# Side-chain replacements in an antibody Fv directed at CspE

The cold shock-like protein CspE from Priestia offers a binder a chemically mixed site. Short strands expose an aromatic ring among small polar residues, while the surrounding loops carry lysines, a glutamate and glycine-rich stretches with little but backbone to hold. A binder has to cover the nonpolar patches while accommodating the charges and peptide groups beside them.

Target sequence: MSKHKGTVKSFNQSKGSGSITPEDGSKEVFVHSNAIDHEEYKNLSEGQKVEFEIQEGAKGPSAIKVHPVD

Starting Fv: VH: EVQLQESGPSLVKPSQTLSLTCSVTGDSITNDYWSWIRKFPGNKLEYMGYITDDGDTRYHPSLKSRISITRDTSKNQYYLQLNSVTTEDTATYYCASLFDFVWGAGTTVTVSS VL: DIVLTQSPATLSVTPGDSVSLSCRASQSVNNLLHWYQQKSHESPRLLIKYASDLDSGIPSRFSGSGSGTDFTLSINSVETEDFGMYFCQQEAEFPMTFGGGTKLEIK

All structures and effects described here come from comparing computed models, and none is measured. Numbering runs sequentially along each chain. Antibody residues are marked VH or VL, and unmarked residues belong to the target.

The starting Fv gathers around Ala58 and Lys59, with VH Phe99 also reaching Phe30. Each round is compared with the baseline, the best design up to that point.

## The Lys59 pocket and the VL rim

Round 1 combines VH Y33K and VL Y50R. VH Tyr33 only grazes Lys27 and Lys59, whereas VL Tyr50 lies against His32 and hydrogen-bonds to Lys59. The variant is predicted to bind more weakly and is set aside. In a shifted pose, VH Lys33 bonds to the Lys59 backbone and VL Arg50 to Asn34, while VL Asn30 loses its bond to Gln55. Added positive charge around a lysine may be the cost.

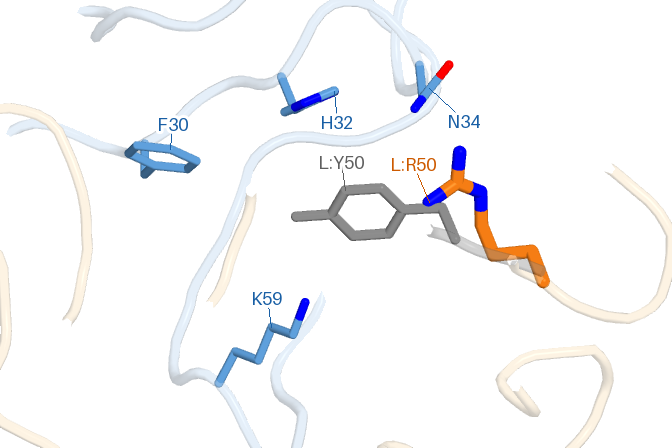
VL Y50R near Phe30, His32, Asn34 and Lys59, with the old side chain in gray, the new one in orange and target residues in blue. Only one of the repeated predictions is pictured each time, with dashes for its possible hydrogen bonds; only those that persist from model to model count as bonds in the text.

Round 2 makes VL L32Y, replacing a CDR-L1 leucine that rests on Gln55. The change is computed to be unfavorable, and leucine stays. The tyrosine merely brushes Gln55, Ser62 and Ile64, and the hydrogen bonds from VL Asn30 to Gln55 and VL Tyr50 to Lys59 disappear. The larger ring seems to disturb its neighbors without finding a seat.

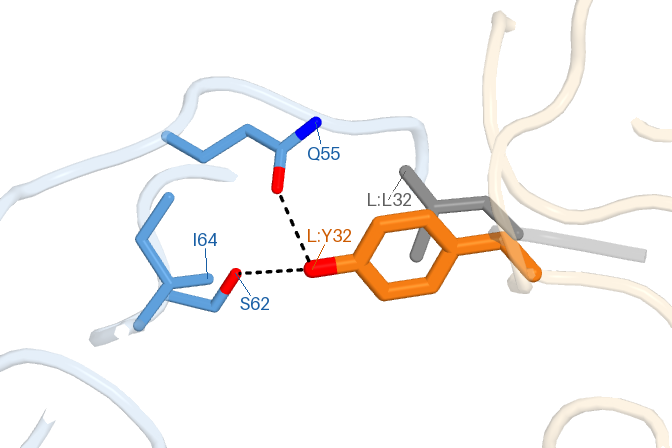
VL L32Y beside Gln55, Ser62 and Ile64.

Round 3 introduces VH L98N, VL Y50N and VL E91S. All three original residues touch Lys59, with VL Glu91 supplying a salt bridge to it and a backbone bond to Ala58. Affinity is expected to stay about the same, so the baseline stands. The salt bridge goes and VL Asn50 makes no lasting contact, but the pose shifts and VH Asn98 hydrogen-bonds to Lys59. Gains and losses plausibly cancel.

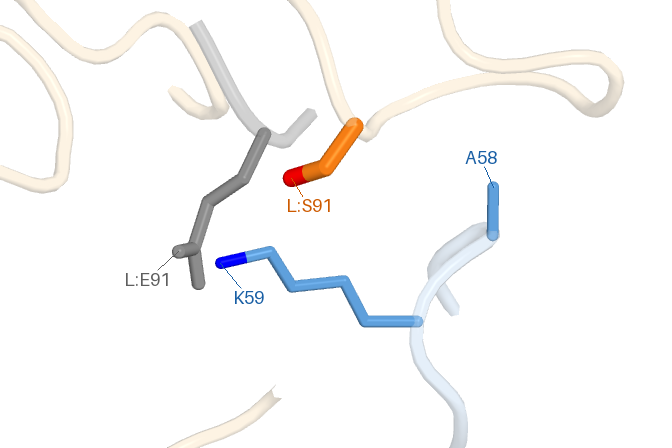
VL E91S with Ala58 and Lys59.

In round 4, VL D55E lengthens a CDR-L2 acid that has no stable contact with the target. The replacement is computed to be roughly neutral and is not kept. Glutamate likewise makes no contact and preserves the charge, which probably explains the indifference.

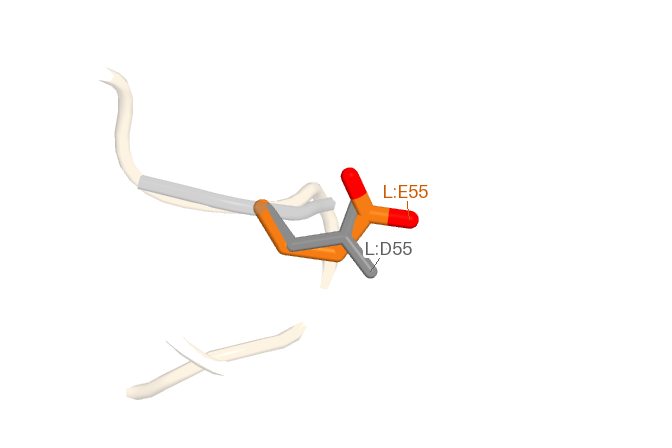
VL D55E, with the old binder laid onto the new pose and no target residue near enough to draw.

Round 5 brings together VH L98P, VL E91K and VL F94R. VH Leu98 and VL Glu91 flank Lys59, and VL Phe94 covers Ala58. This set is expected to reduce affinity sharply and is dropped. The model cannot place the variant reliably, so its contacts are unknown. New positive charges may repel Lys59, and proline may distort CDR-H3.

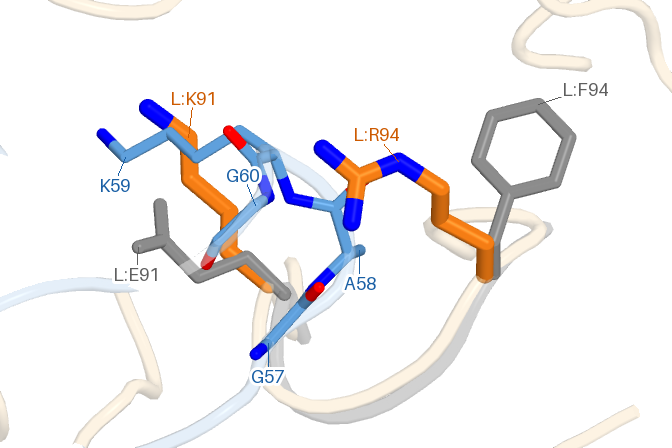
VL E91K and VL F94R near Gly57, Ala58, Lys59 and Gly60, with the variant laid onto the earlier design's pose.

## CDR-H2 and the adjoining loops

Round 6 tests VH D53L, VH D54S and VL E91D. VH Asp53 has no steady partner, VH Asp54 skims Lys27, and VL Glu91 pairs with Lys59. The variant is predicted to bind more tightly and becomes the baseline. The pose shifts: VH Leu53 settles against Lys9, Ser19 and Glu28, VH Ser54 hydrogen-bonds to Glu28, and VH Asn31 reaches Lys9 and Ser10. VL Asp91 keeps the salt bridge. Removing acids near Glu28 may let VH approach the strands, although no single replacement can be credited.

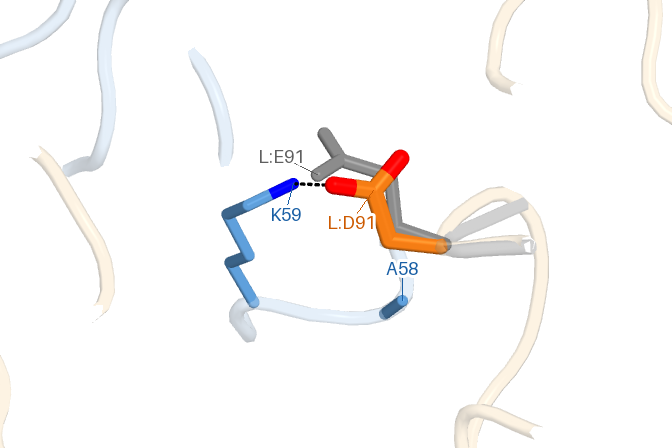
VL E91D with Ala58 and Lys59, the old binder laid onto the new pose.

Round 7 applies VH T52V, VL Y50K and VL F94H. VH Thr52 hydrogen-bonds to Glu28, VL Tyr50 to His32, and VL Phe94 lies on Ala58. Predicted binding hardly changes, and none is adopted. The new side chains touch the target lightly or not at all. In the shifted pose, VH Asp27 gains Asn12 and a salt bridge to Lys15, perhaps offsetting these losses and those of VH Asn31.

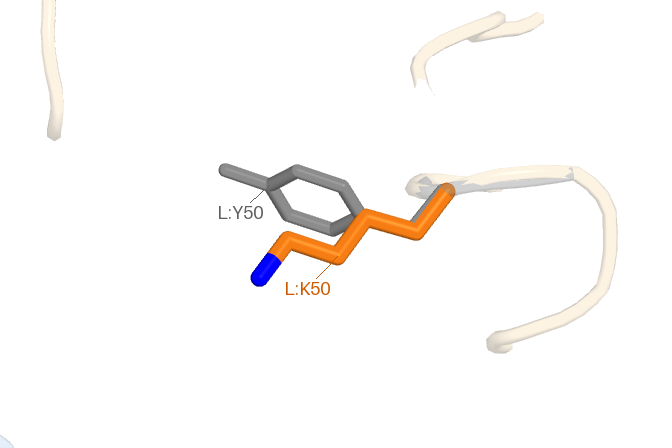
VL Y50K, with the old binder laid onto the new pose and no target residue within drawing range.

Round 8 makes the single replacement VH F101R, where the CDR-H3 phenylalanine leans on Lys15. The result is computed to be unfavorable, so phenylalanine remains. Arginine ends up close to the like charge of Lys59, and VH Asn31 and VH Leu53 lose some strand contacts. Repulsion and lost packing probably outweigh a new salt bridge from VH Asp56 to Lys27.

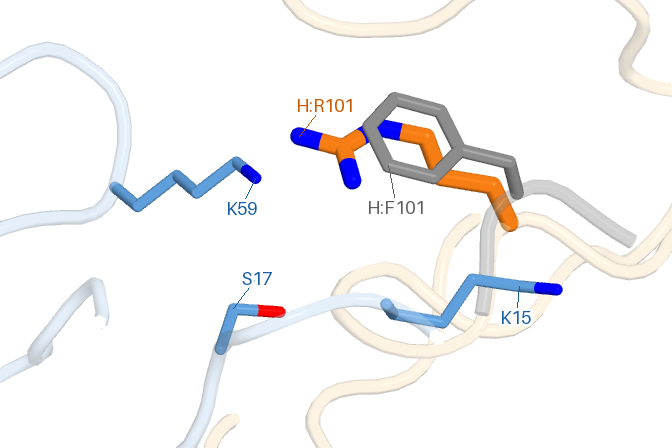
VH F101R among Lys15, Ser17 and Lys59.

Round 9 joins VH Y33M, VH R58V and VL D91E. VH Tyr33 now contacts Glu28 and Lys59, VH Arg58 bonds to the backbone of Gly57 and Ala58, and VL Asp91 pairs with Lys59. Weaker binding is predicted, and the baseline holds. VH Met33 and VL Glu91 still engage Lys59, but VH Val58 reaches nothing, and VH Asn31 leaves Lys9 and Ser10 as the pose moves. The lost hydrogen bonds are a plausible cause.

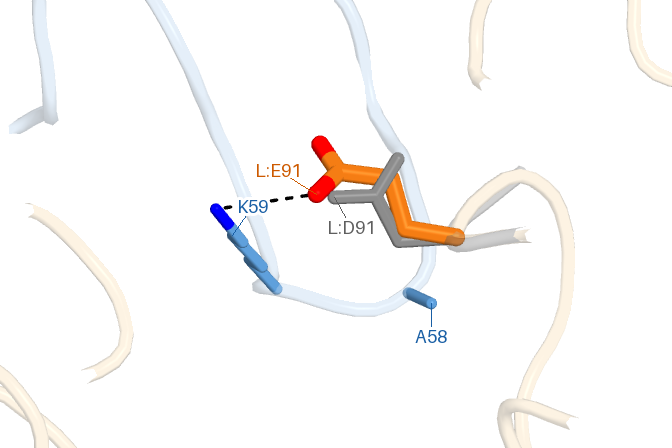
VL D91E beside Ala58 and Lys59, the old binder laid onto the new pose.

## The VH face from Lys27 to Gly60

Round 10 tries VH Y33H alone, at the CDR-H1 tyrosine lying against Glu28 and Lys59. It is expected to enhance affinity and is carried forward. With a shift in pose, histidine hydrogen-bonds to the Lys59 backbone and rests on Gly60, while VH Asp27 pairs with Lys15. A compact polar ring appears to suit this exposed backbone. Lysine made such a bond in round 1 too, so shape and charge probably also matter.

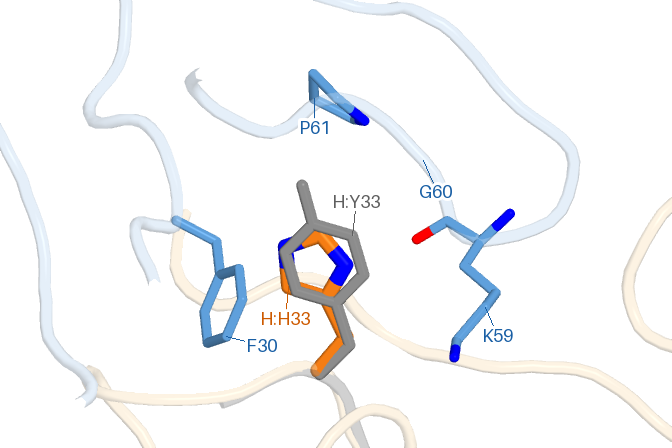
VH Y33H with Phe30, Lys59, Gly60 and Pro61, the old binder laid onto the new pose.

In round 11, VH F99Q replaces the CDR-H3 ring that spans Phe30 and Lys59. The variant is predicted to bind more weakly and is discarded. Glutamine retains only Phe30, and VH His33 loses its hold on Lys59 and Gly60. The ring likely both covers the hydrocarbon stem of the lysine and steadies the loop for its neighbors.

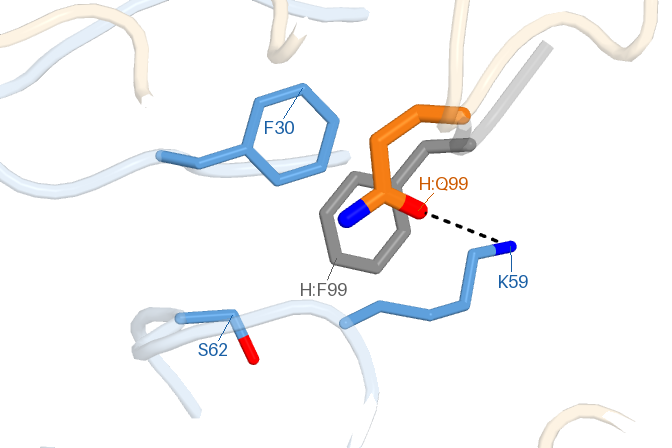
VH F99Q near Phe30, Lys59 and Ser62.

Round 12 combines VH T52D, VH S54D and VL D91E. VH Thr52 grazes Pro61, VH Ser54 touches Lys27, and VL Asp91 bridges to Lys59. Together they are expected to reduce affinity, and the baseline is unchanged. Both new aspartates form salt bridges with Lys27, and VL Glu91 keeps Lys59. However, VH Asp54 sits near the negative Glu28, and VH Tyr50 loses packing against Ala58 and Gly60. These costs may exceed the value of exposed ion pairs.

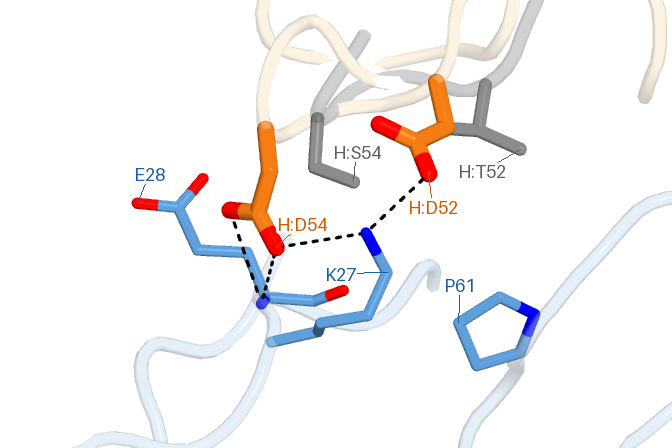
VH S54D and VH T52D with Lys27, Glu28 and Pro61.

Round 13 makes VH D27P, VH S54D and VH R58L. VH Asp27 engages Asn12 and Lys15, VH Ser54 meets Lys27, and VH Arg58 bonds to the Gly57 and Ala58 backbone. The combination is computed to be strongly unfavorable and is not retained. The pose shifts, the proline has no partner, and the aspartate and leucine make only glancing contact. Losing polar anchors at both ends of the site probably explains the drop.

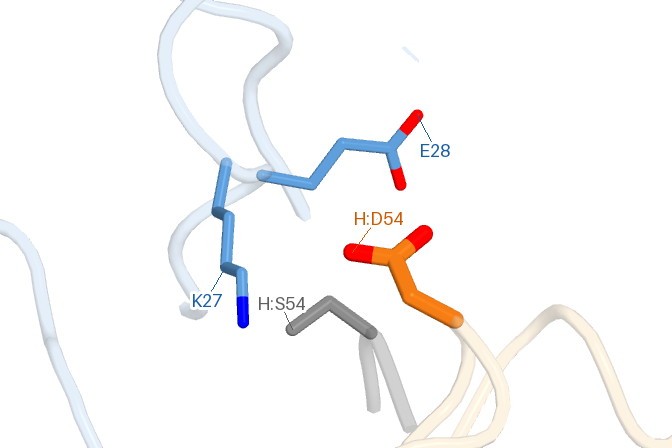
VH S54D beside Lys27 and Glu28.

## Around Lys59 and Phe30

Round 14 pairs VH L98T with VL L32E. VH Leu98 lies against Lys59, while VL Leu32 no longer has a steady target contact. Tighter binding is predicted, making this the new baseline. VH Thr98 still touches Lys59, VL Met96 now does too, and VL Glu32 has no direct partner. The contacts explain little, though a less crowded pocket or longer-range attraction to the lysine could contribute.

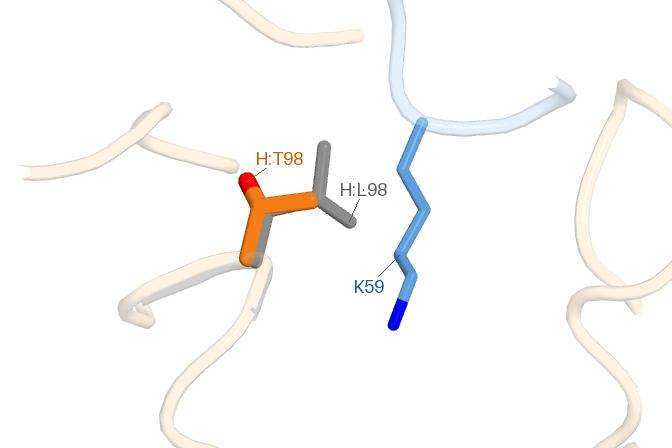
VH L98T next to Lys59.

Round 15 examines VH H33F. The histidine contacts Phe30, Gly60 and Pro61 and hydrogen-bonds to the Lys59 backbone. A large reduction in affinity is expected, so histidine is kept. Phenylalanine covers the same residues but cannot make the bond, and VH Asp27 loses Asn12. Burying a backbone group without a polar partner is a likely penalty.

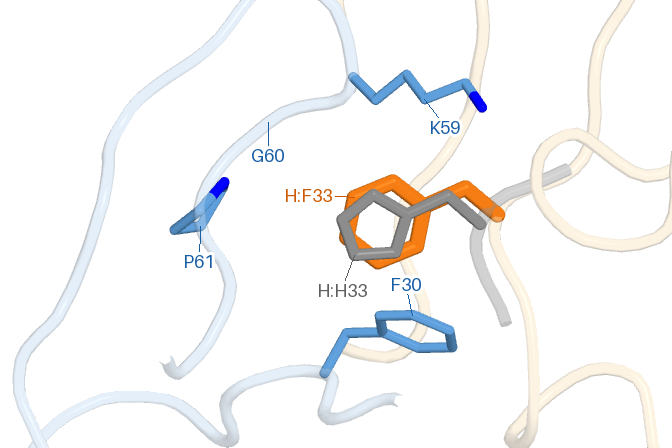
VH H33F against Phe30, Lys59, Gly60 and Pro61.

Round 16 introduces VH L53Y and VL E93I. VH Leu53 nestles among Ser19, Glu28, Val29 and Phe30, whereas VL Glu93 only brushes Ala58. The variant is predicted to bind much more weakly and is set aside. VL Ile93 remains peripheral. VH Tyr53 bonds to the Glu28 backbone but gives up Ser19, and CDR-H1 loses its bonds to Ser10 and Asn12. The ring may be too bulky here, though the lost VL charge could also matter.

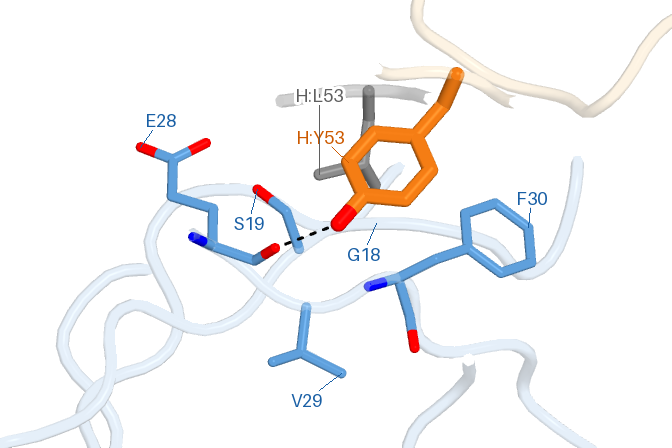
VH L53Y with Gly18, Ser19, Glu28, Val29 and Phe30.

Round 17 tests VH Y50Q and VL F94Y. VH Tyr50 lies along Lys59 and Gly60 and bonds to the backbone of Ala58 and Gly60, while VL Phe94 covers Ala58. The pair is computed to be unfavorable, leaving the baseline in place. VL Tyr94 preserves its contact, but VH Gln50 offers only a bond to the Lys59 backbone. The missing flat ring is the likelier cause.

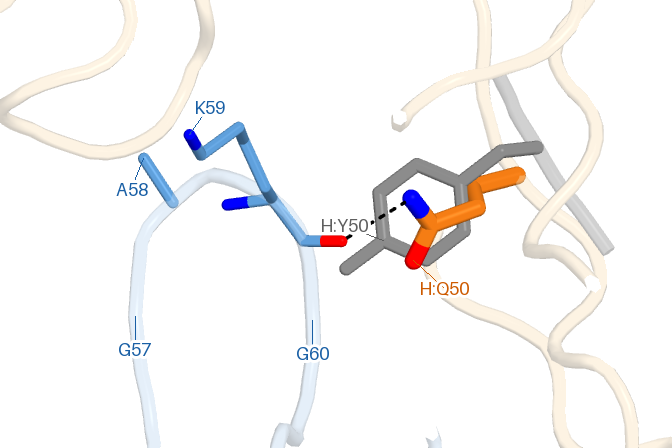
VH Y50Q along Gly57, Ala58, Lys59 and Gly60.

In round 18, VL M96L changes a CDR-L3 methionine that touches Ala58 and Lys59. Predicted affinity is essentially unaltered, and methionine stays. Leucine makes the same contacts, suggesting that either nonpolar chain serves, although VH Tyr50 and VH Arg58 lose their bonds to Ala58.

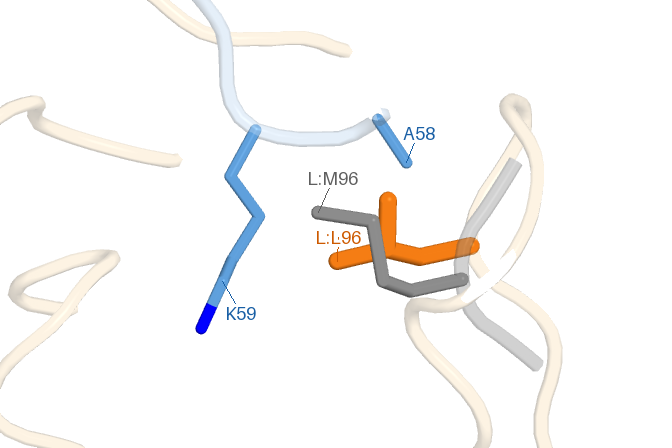
VL M96L with Ala58 and Lys59.

## The assembled interface

The best design is that of round 14, carrying VH Y33H, D53L, D54S and L98T with VL L32E and E91D. Its interface is modelled with confidence, and it is predicted to bind far more tightly than the starting Fv.

Final Fv: VH: EVQLQESGPSLVKPSQTLSLTCSVTGDSITNDHWSWIRKFPGNKLEYMGYITLSGDTRYHPSLKSRISITRDTSKNQYYLQLNSVTTEDTATYYCASTFDFVWGAGTTVTVSS VL: DIVLTQSPATLSVTPGDSVSLSCRASQSVNNELHWYQQKSHESPRLLIKYASDLDSGIPSRFSGSGSGTDFTLSINSVETEDFGMYFCQQDAEFPMTFGGGTKLEIK

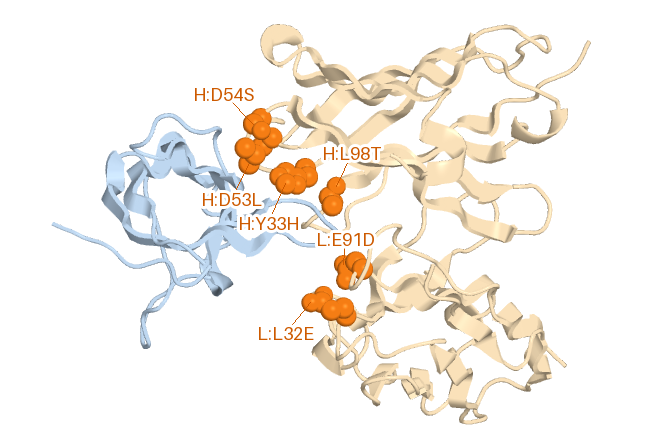
The final complex, with the target in pale blue, the binder in pale orange and side chains that differ from the start as orange spheres.

## What CspE asks of a binder

The predictions favor enclosing the loop around Lys59. Its charge is met by an acid, VL Asp91, and its stem by VH Phe99, VH Thr98 and a nonpolar chain at VL 96. The loop backbone calls for hydrogen-bonding partners, supplied by VH His33, VH Tyr50 and VH Arg58. Single replacements give the clearest support for histidine at VH 33 and phenylalanine at VH 99.

On the strands, the models favor a medium-sized aliphatic residue at VH 53, beside Phe30, and a small neutral one at VH 54, although these arrived together. At the rim, VH Asp27 and VH Asp32 pair with Lys15, and VH Asp56 with Lys27.

The predictions argue against added positive charge near Lys59, a purely nonpolar ring at VH 33 and a bulky ring at VL 32. Evidence from combined replacements also discourages acids close to Glu28, tyrosine at VH 53, and giving up the polar anchors at VH 27 and VH 58.